The surface this antibody Fv is modelled to cover is a mostly helical face of a Pseudomonadota protein, the Na+-translocating membrane potential-generating system MpsC domain-containing protein. It mixes acidic, basic and nonpolar side chains, with short loop segments alongside. All the structures and effects described here are computed predictions of the interface, not measurements.

Target, possibly a single domain: MAGFSSLGEFKQALTRDYNRINSSIFASGVVTLKIDVLEDRISMLAVHKRQPALQTLSRENTHIADLADLYLIKAFKKEMKQVLVDEYGLDVVAIFKDYDAAAQLSSTMVLLQKGV

Starting Fv: VH: DVQLQESGPSLVKPSQTLSLTCSVTGDSESFPSRSWIRKFPGNRLEYMGYVSRSGRAVYNPSLKSRISITRDTSKNQYYLDLNSVTTEDTATYYCANVRSDYWGQGTLVTVSA VL: DIVLTQSPATLSVTPGNSVSLSCRASQSVDDYLHWYQQKSHESPRLLIKFTDLLESGIPSRFSGSGSGTDFTLSINSVETEDFGMYFCQQSGTRPRTFGGGTKLEIK

A model of the two together, with the target as the first chain:
């Protein structure tokens, strides 16, 4: 488990990192976070509310709100990749992330380089 | 607020081991990595290495096998050991979490006969 | 190791004027380039992470730009509190490395 003694410890550590990064970038809390770990990927599904400013903006101009979401997601992916490499020693191939505002759901998928 | 404090000898003789401790207070639930960085006379900074939240250590290859970075999570302490020092290891040593921008005040270590 | 070359080594400026500090990497670091300030007798302070993301609590007169190998820290309307050393640091390739620094001093 990336140097952890159990999968549970790994998920707890990753939950703390996810919440820290999310708070730093989105300035909002996570209601729930579910982490699933597979051989070559990590799936993180979160329920969290959109920032009130972005909700207001979406009602007035959905294109600008969508662009803002993309920039924040890009910042999140950069920070998360650095954490996974530095703190967990993982070989990250890619991070995919999207937010569905209507469902208040965020999905993050980390694709890992498999061992030979 | 998180506080980082370096401690250890201010004078070490050549060929000895430099041993420093980083003590962390005010952070009861954080498991971030801890880095050691040193600043030489003349303002050159060197990233020495870190120990990750999982306990894995990563070192600057320039320090080869002279360096060891370890931790004791029960004491919330992090350790730097640098073996076989020379006068070129004279520097101010910082412990830090560079990702969250927490730095100790730094401790000057002089290596002199 | 990735070498970060900062220029100029020293930059003299009258408060109120704007400046730009250069950091050039020996190979691409993508956007994993960060900027630190260090004043006399203080620890380094993070200003900008990932090329252009301003750290919380840092005045908006600081900004960053660039990509790959060529990066710039800009300070609009320098204030007296801004004098000191500025370092770039990359985290794109291990080991992490720092630039040699630029000293910003009063003209």
């Amino acid at each position: 488990m990336a140097g952890f003694s159990s999968l549970g410890e790994f998920k707890q550590a990753l939950t703390r990192d996810y919440n820290r990064i999310n708070s730093s970038i989105f300035a909002s809390g996570v209601v729930t976070l579910k982490i699933d770990v597979l051989e070559d990927r990590i799936s993180m599904l979160a329920v969290h509310k959109r920032q009130p400013a972005l909700q207001t903006l979406s009602r007035e101009n959905t294109h600008i709100a969508d662009l803002a979401d993309l920039y924040l997601i890009k910042a999140f992916k950069k920070e998360m990749k650095q954490v996974l490499v530095d703190e967990y020693g993982l070989d990250v191939v890619a991070i995919f992330k999207d937010y569905d505002a209507a469902a208040q759901l965020s999905s993050t998928m980390v694709l890992l380089q498999k061992g030979v | 607020d998180v506080q980082l404090q370096e401690s250890g000898p201010s004078l070490v003789k050549p060929s000895q081991t430099l041993s420093l401790t980083c003590s962390v207070t005010g952070d009861s639930e954080s498991f971030p990595s801890r880095s050691w960085i040193r600043k030489f006379p003349g303002n050159r900074l060197e990233y020495m290495g870190y120990v990750s939240r999982s306990g894995r250590a990563v070192y600057n290859p320039s320090l080869k096998s002279r360096i060891s970075i370890t931790r004791d999570t029960s004491k919330n302490q992090y350790y730097l050991d640098l073996n076989s020092v020379t006068t070129e290891d004279t520097a101010t040593y910082y412990c830090a979490n560079v990702r969250s921008d927490y730095w100790g005040q730094g401790t000057l270590v002089t290596v002199s006969a | 190791d990735i070498v970060l070359t900062q220029s100029p080594a020293t930059l003299s400026v009258t408060p109120g004027n704007s400046v730009s500090l250069s950091c050039r990497a020996s190979q691409s670091v993508d956007d994993y380039l960060h900027w630190y300030q260090q004043k006399s007798h203080e620890s380094p302070r993070l200003l900008i992470k990932f090329t252009d993301l301003l750290e919380s609590g840092i005045p908006s007169r600081f900004s960053g730009s660039g990509s790959g190998t060529d990066f710039t820290l800009s300070i609009n309307s320098v204030e007296t509190e801004d004098f000191g050393m500025y370092f770039c640091q990359q985290s794109g390739t291990r080991p992490r490395t720092f630039g040699g620094g630029t000293k910003l001093e009063i003209k």

Numbering is sequential along each chain. Antibody residues are marked VH or VL, and unmarked residues belong to the target. The starting Fv, our first working design, has no reliable predicted binding mode.

## VL 32 to tryptophan

VL Tyr32→Trp, in CDR-L1, ranks lower than the start. Neither version docks convincingly, so contacts cannot explain the difference.

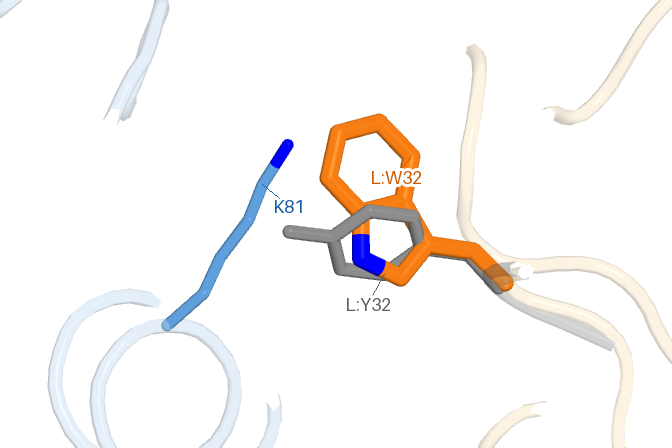
VL Tyr32→Trp near Lys81, with the old binder laid onto the new pose; old side chains are gray, new ones orange and target residues blue. Here and below, any dashes link polar atoms that lie close in one sampled model; the text counts only contacts that most of the models share.

## VH 32 to alanine

With VH Pro32→Ala, in CDR-H1, predicted affinity rises sharply. A credible pose appears, although the alanine has no consistent target contact. Proline restricts the backbone, so removing it may let the loop adopt a more suitable shape. This becomes the working design.

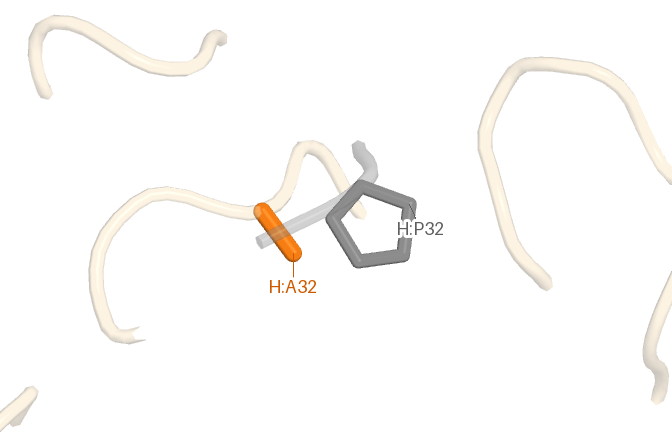
VH Pro32→Ala, with no target residue near enough to draw.

## VL 32 to histidine

VL Tyr32→His scores far below the working design. The tyrosine rests against Gln82, and with histidine the model no longer places the Fv reliably. The smaller, more polar ring probably supplies too little packing surface.

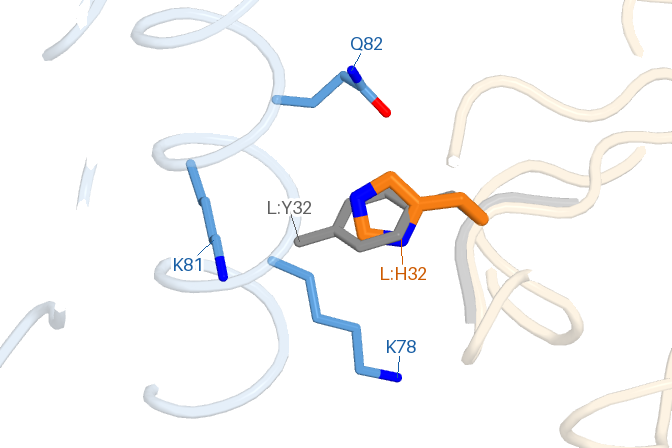
VL Tyr32→His laid onto the earlier pose, with Lys78, Lys81 and Gln82.

## A pair in CDR-H3

The mutant combining VH Arg99→Tyr and VH Ser100→Arg ranks lower. VH Tyr99 avoids the old arginine's like-charge encounter with Arg20 and packs against Arg20 and Val83, but VH Arg100 only grazes Glu79. Meanwhile VH Val98 loses Glu87, and VH Arg53 shifts from Phe4 to Asp17. These rearrangements may outweigh the charge relief, though neither substitution can be blamed alone.

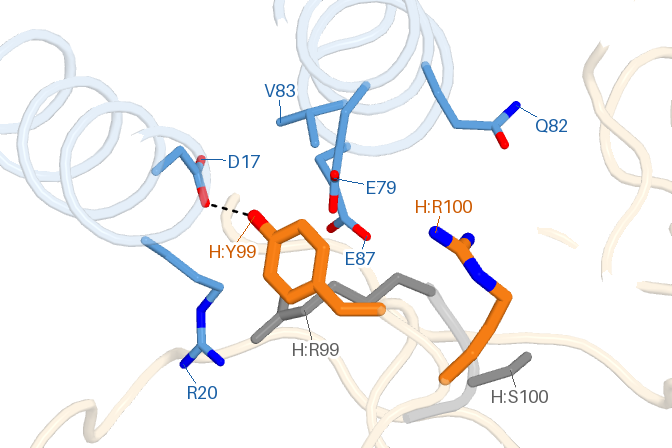
VH Arg99→Tyr and VH Ser100→Arg, with Asp17, Arg20, Glu79, Gln82, Val83 and Glu87.

## Conservative changes in both chains

Together, VH Ser52→Thr, VH Val98→Leu, VL Asp31→Glu and VL Arg96→Lys raise predicted affinity. VH 52 still packs on Glu87, while VH 98 lets go of it. The salt bridges from VL 31 to Lys78 and from VL 96 to Asp86 survive, as both charges are preserved.

Elsewhere, VH Ser33 trades packing on Glu87 for a backbone hydrogen bond, VH Arg56 bonds to the Asp86 backbone, and VH Phe31 leaves Phe4 and Glu9. The new bonds may account for the gain, even with VH Arg53 now near the like-charged Arg16. All four substitutions carry forward, with no individual credit.

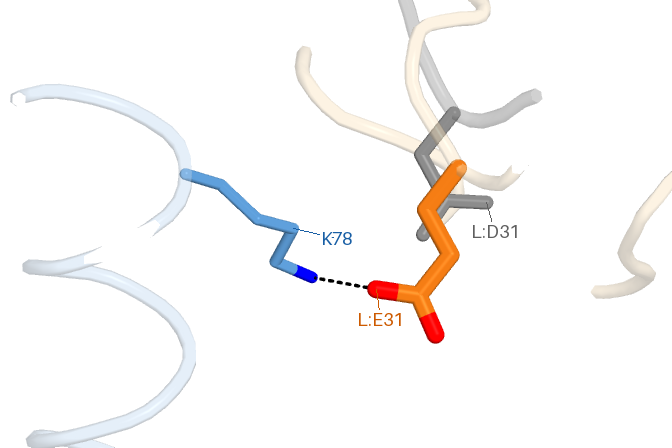
VL Asp31→Glu beside Lys78.

## CDR-H2 with CDR-L1 and CDR-L2

Predicted affinity falls steeply with VH Tyr50→Arg, VH Arg56→Met, VL Tyr32→Gln and VL Phe50→Gly. In the working design, both VH residues hydrogen-bond to the Asp86 backbone, VL Tyr32 lies against Lys78, and VL Phe50 covers Lys78, Glu79 and Gln82. The mutant has no dependable pose, plausibly because both chains lose their footing at once.

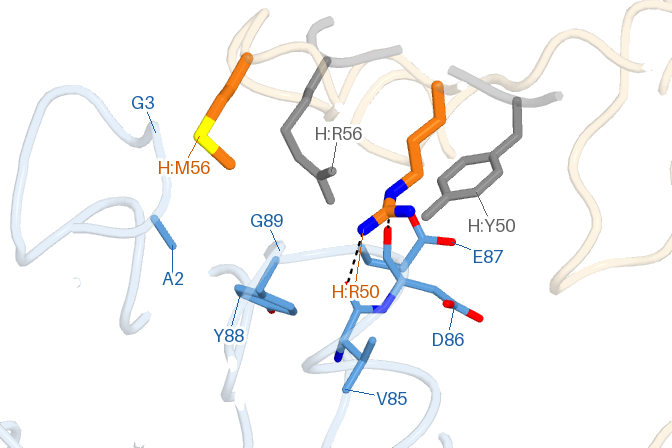
VH Arg56→Met and VH Tyr50→Arg, with Ala2, Gly3 and the stretch from Val85 to Gly89.

## VL histidine 32 in a new background

VL Tyr32→His alone ranks far lower here too. The tyrosine's packing on Lys78 goes, along with any reliable docking. A broad aromatic ring suits the long hydrocarbon stem of lysine, which may be why histidine is a poor substitute.

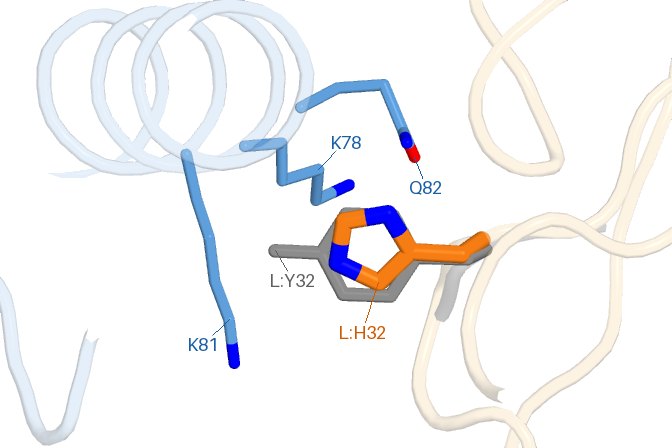
VL Tyr32→His with Lys78, Lys81 and Gln82.

## VL 32 and 92

Pairing VL Tyr32→His with VL Gly92→Phe scores far below the working design. A pose is found, in which the histidine hydrogen-bonds to Gln82 instead of packing on Lys78, and the phenylalanine just brushes Lys81. VH Tyr50 and VH Arg56 lose their bonds to the Asp86 backbone. New backbone bonds, from VH Ser33 to Asp86 and VH Tyr50 to Val85, apparently do not compensate.

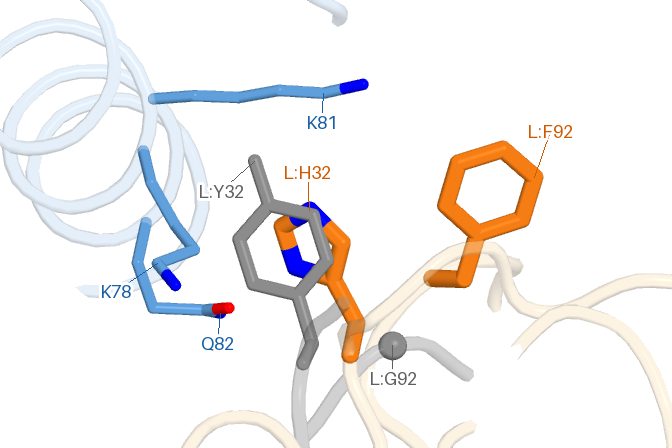
VL Tyr32→His and VL Gly92→Phe, with Lys78, Lys81 and Gln82.

## VH 99 and VL 92

VH Arg99→Tyr with VL Gly92→Phe ranks higher and becomes the working design. Salt bridges from VH 99 to Asp86 and Glu87 give way to tyrosine packing across Gln82, Val83 and Asp86. VL Phe92 makes no lasting contact, but VL Tyr32 gains Gln82, and VL Phe50 and VL Ser91 form backbone hydrogen bonds with Lys78 and Gln82 respectively.

Closer seating on the helix may be worth more than exposed salt bridges, which compete with water. Each substitution has already appeared in a lower-ranking pair, however, so context matters and the credit stays shared.

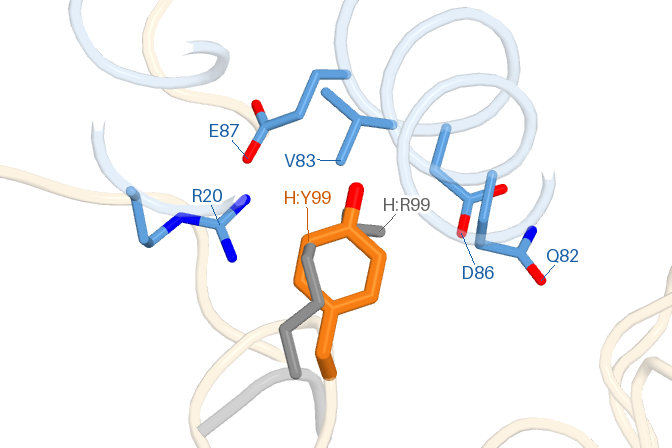
VH Arg99→Tyr with Arg20, Gln82, Val83, Asp86 and Glu87.

## VH 56 with VL 32, 49 and 52

A mutant carrying VH Arg56→Glu, VL Tyr32→Ser, VL Lys49→Gly and VL Asp52→Thr ranks far lower. No trustworthy pose remains. The original residues provide, in order, hydrogen bonds to the Asp86 and Glu87 backbone, packing on Lys78 and Gln82, a framework salt bridge to Glu79, and a hydrogen bond to Tyr71. Glutamate cannot donate arginine's bonds and may also be repelled by that acidic patch.

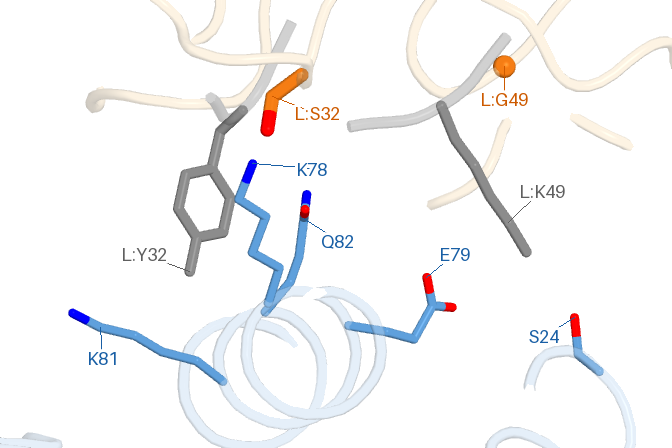
VL Tyr32→Ser and VL Lys49→Gly, with Ser24, Lys78, Glu79, Lys81 and Gln82.

## VL 53 and 94

VL Leu53→Glu plus VL Arg94→Thr leaves predicted affinity about level, so neither is kept. The glutamate retains packing on Ala75 and adds a salt bridge to Lys78. However, VL 94 loses its bond to the Val85 backbone and VL Asp52 its bond to Tyr71, so gains and losses may cancel.

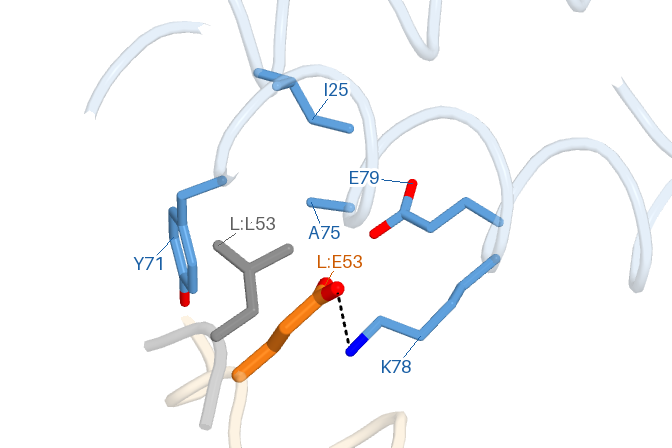
VL Leu53→Glu with Ile25, Tyr71, Ala75, Lys78 and Glu79.

## VL 53 and 94 with VH 56 and 99

Combining VL Leu53→Glu and VL Arg94→Thr with VH Arg56→Gly and VH Tyr99→Arg scores far below the working design. Glycine gives up the backbone bonds at Asp86 and Glu87. VH Arg99 forms a salt bridge with Glu87 but sits near Arg20, and the VL Tyr32 contact with Gln82 disappears. Since the VL pair alone is roughly neutral, the VH substitutions are the likelier cause.

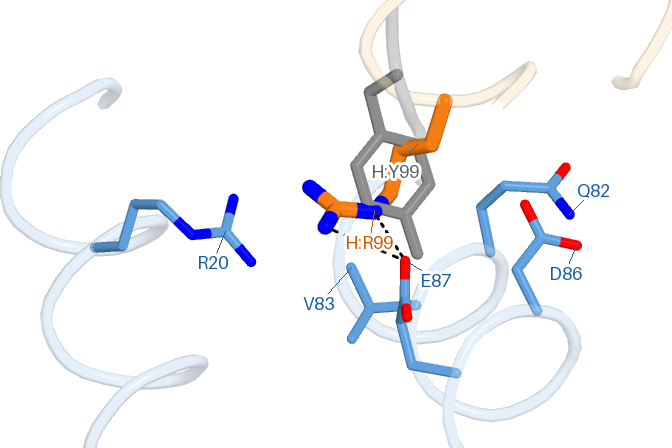
VH Tyr99→Arg with Arg20, Gln82, Val83, Asp86 and Glu87.

## VH 56 with VL 34, 50 and 53

With VH Arg56→Glu, VL His34→Phe, VL Phe50→Met and VL Leu53→Met, predicted affinity falls sharply. The docking becomes unreliable. VL His34 only skims Gln82 and VL Leu53 rests on Ala75, so suspicion falls more on the reversed charge at VH 56 and the loss of the VL Phe50 ring across Lys78, Glu79 and Gln82.

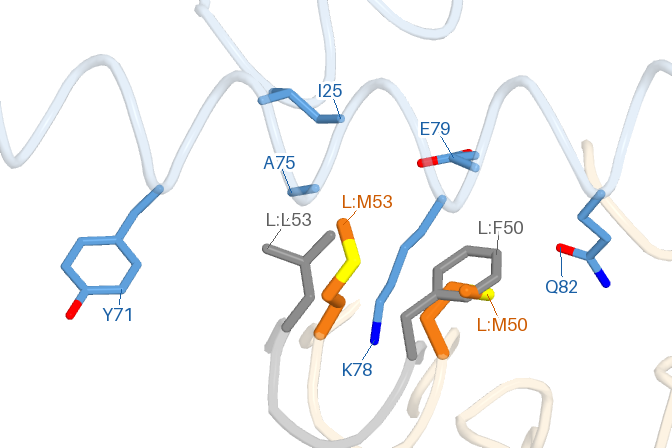
VL Phe50→Met and VL Leu53→Met, with Ile25, Tyr71, Ala75, Lys78, Glu79 and Gln82.

## VH 56 and VL 32

VH Arg56→Ala with VL Tyr32→His ranks lower. Alanine cannot supply the bonds to the Asp86 and Glu87 backbone, and histidine swaps packing on Lys78 and Gln82 for a hydrogen bond to Gln82. New contacts from VH Arg53 to Glu87 and VL Asp52 to Lys78 may cushion the loss.

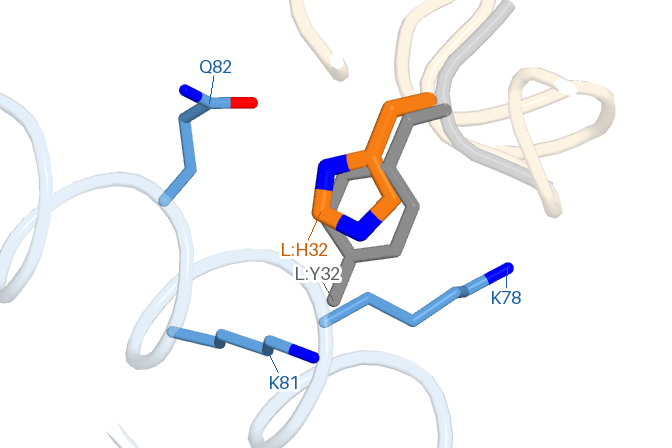
VL Tyr32→His near Lys78, Lys81 and Gln82.

## VH 58 and VL 32

VH Val58→Ile with VL Tyr32→His scores below the working design. VH 58 has no persistent target contact in either form. The histidine packs on Lys81 and Gln82 and hydrogen-bonds to Gln82, but leaves Lys78. That makes it the likelier cause, consistent with its showing as a lone substitution.

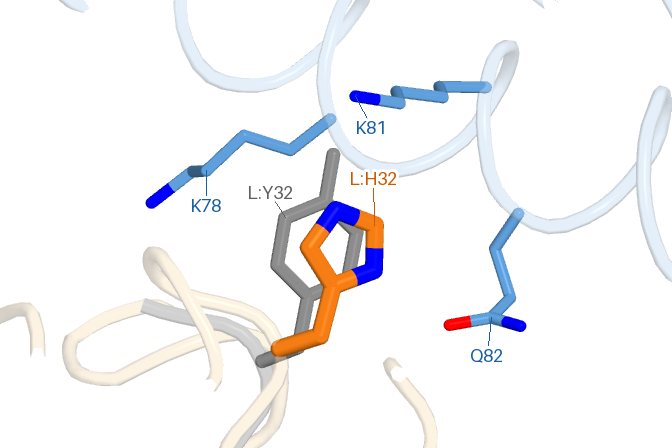
VL Tyr32→His alongside Lys78, Lys81 and Gln82.

## What the target wants

The best design ranks far above the start, with a moderately confident predicted interface. It carries VH Pro32→Ala, VH Ser52→Thr, VH Val98→Leu, VH Arg99→Tyr, VL Asp31→Glu, VL Gly92→Phe and VL Arg96→Lys.

Its sequence: VH: DVQLQESGPSLVKPSQTLSLTCSVTGDSESFASRSWIRKFPGNRLEYMGYVTRSGRAVYNPSLKSRISITRDTSKNQYYLDLNSVTTEDTATYYCANLYSDYWGQGTLVTVSA VL: DIVLTQSPATLSVTPGNSVSLSCRASQSVDEYLHWYQQKSHESPRLLIKFTDLLESGIPSRFSGSGSGTDFTLSINSVETEDFGMYFCQQSFTRPKTFGGGTKLEIK

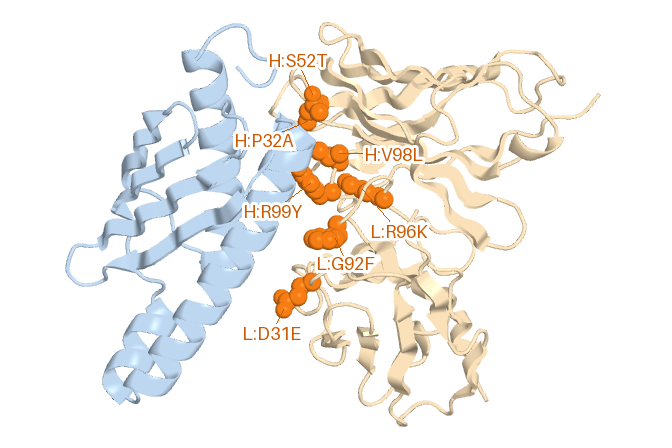
The final complex, with the target pale blue, the binder pale orange and side chains that differ from the start as orange spheres.

The predictions favor aromatic packing along the helix from Lys78 to Asp86, supplied by VL Tyr32, VL Phe50 and VH Tyr99. They favor hydrogen-bond donors, VH Tyr50 and VH Arg56, facing the backbone around Asp86 and Glu87. Complementary charges complete the modelled interface: VL Glu31 with Lys74 and Lys78, VL Lys49 with Glu79, VL Lys96 with Asp86, and VH Arg53 with Asp17 and Glu87.

The clearest things to avoid are proline at VH 32 and histidine or tryptophan at VL 32, each compared as a single substitution. Every mutant replacing VH Arg56 or VL Phe50 also ranks lower, though always with other changes present. The predictions give little reason to trade well-seated rings or backbone hydrogen bonds for an extra salt bridge.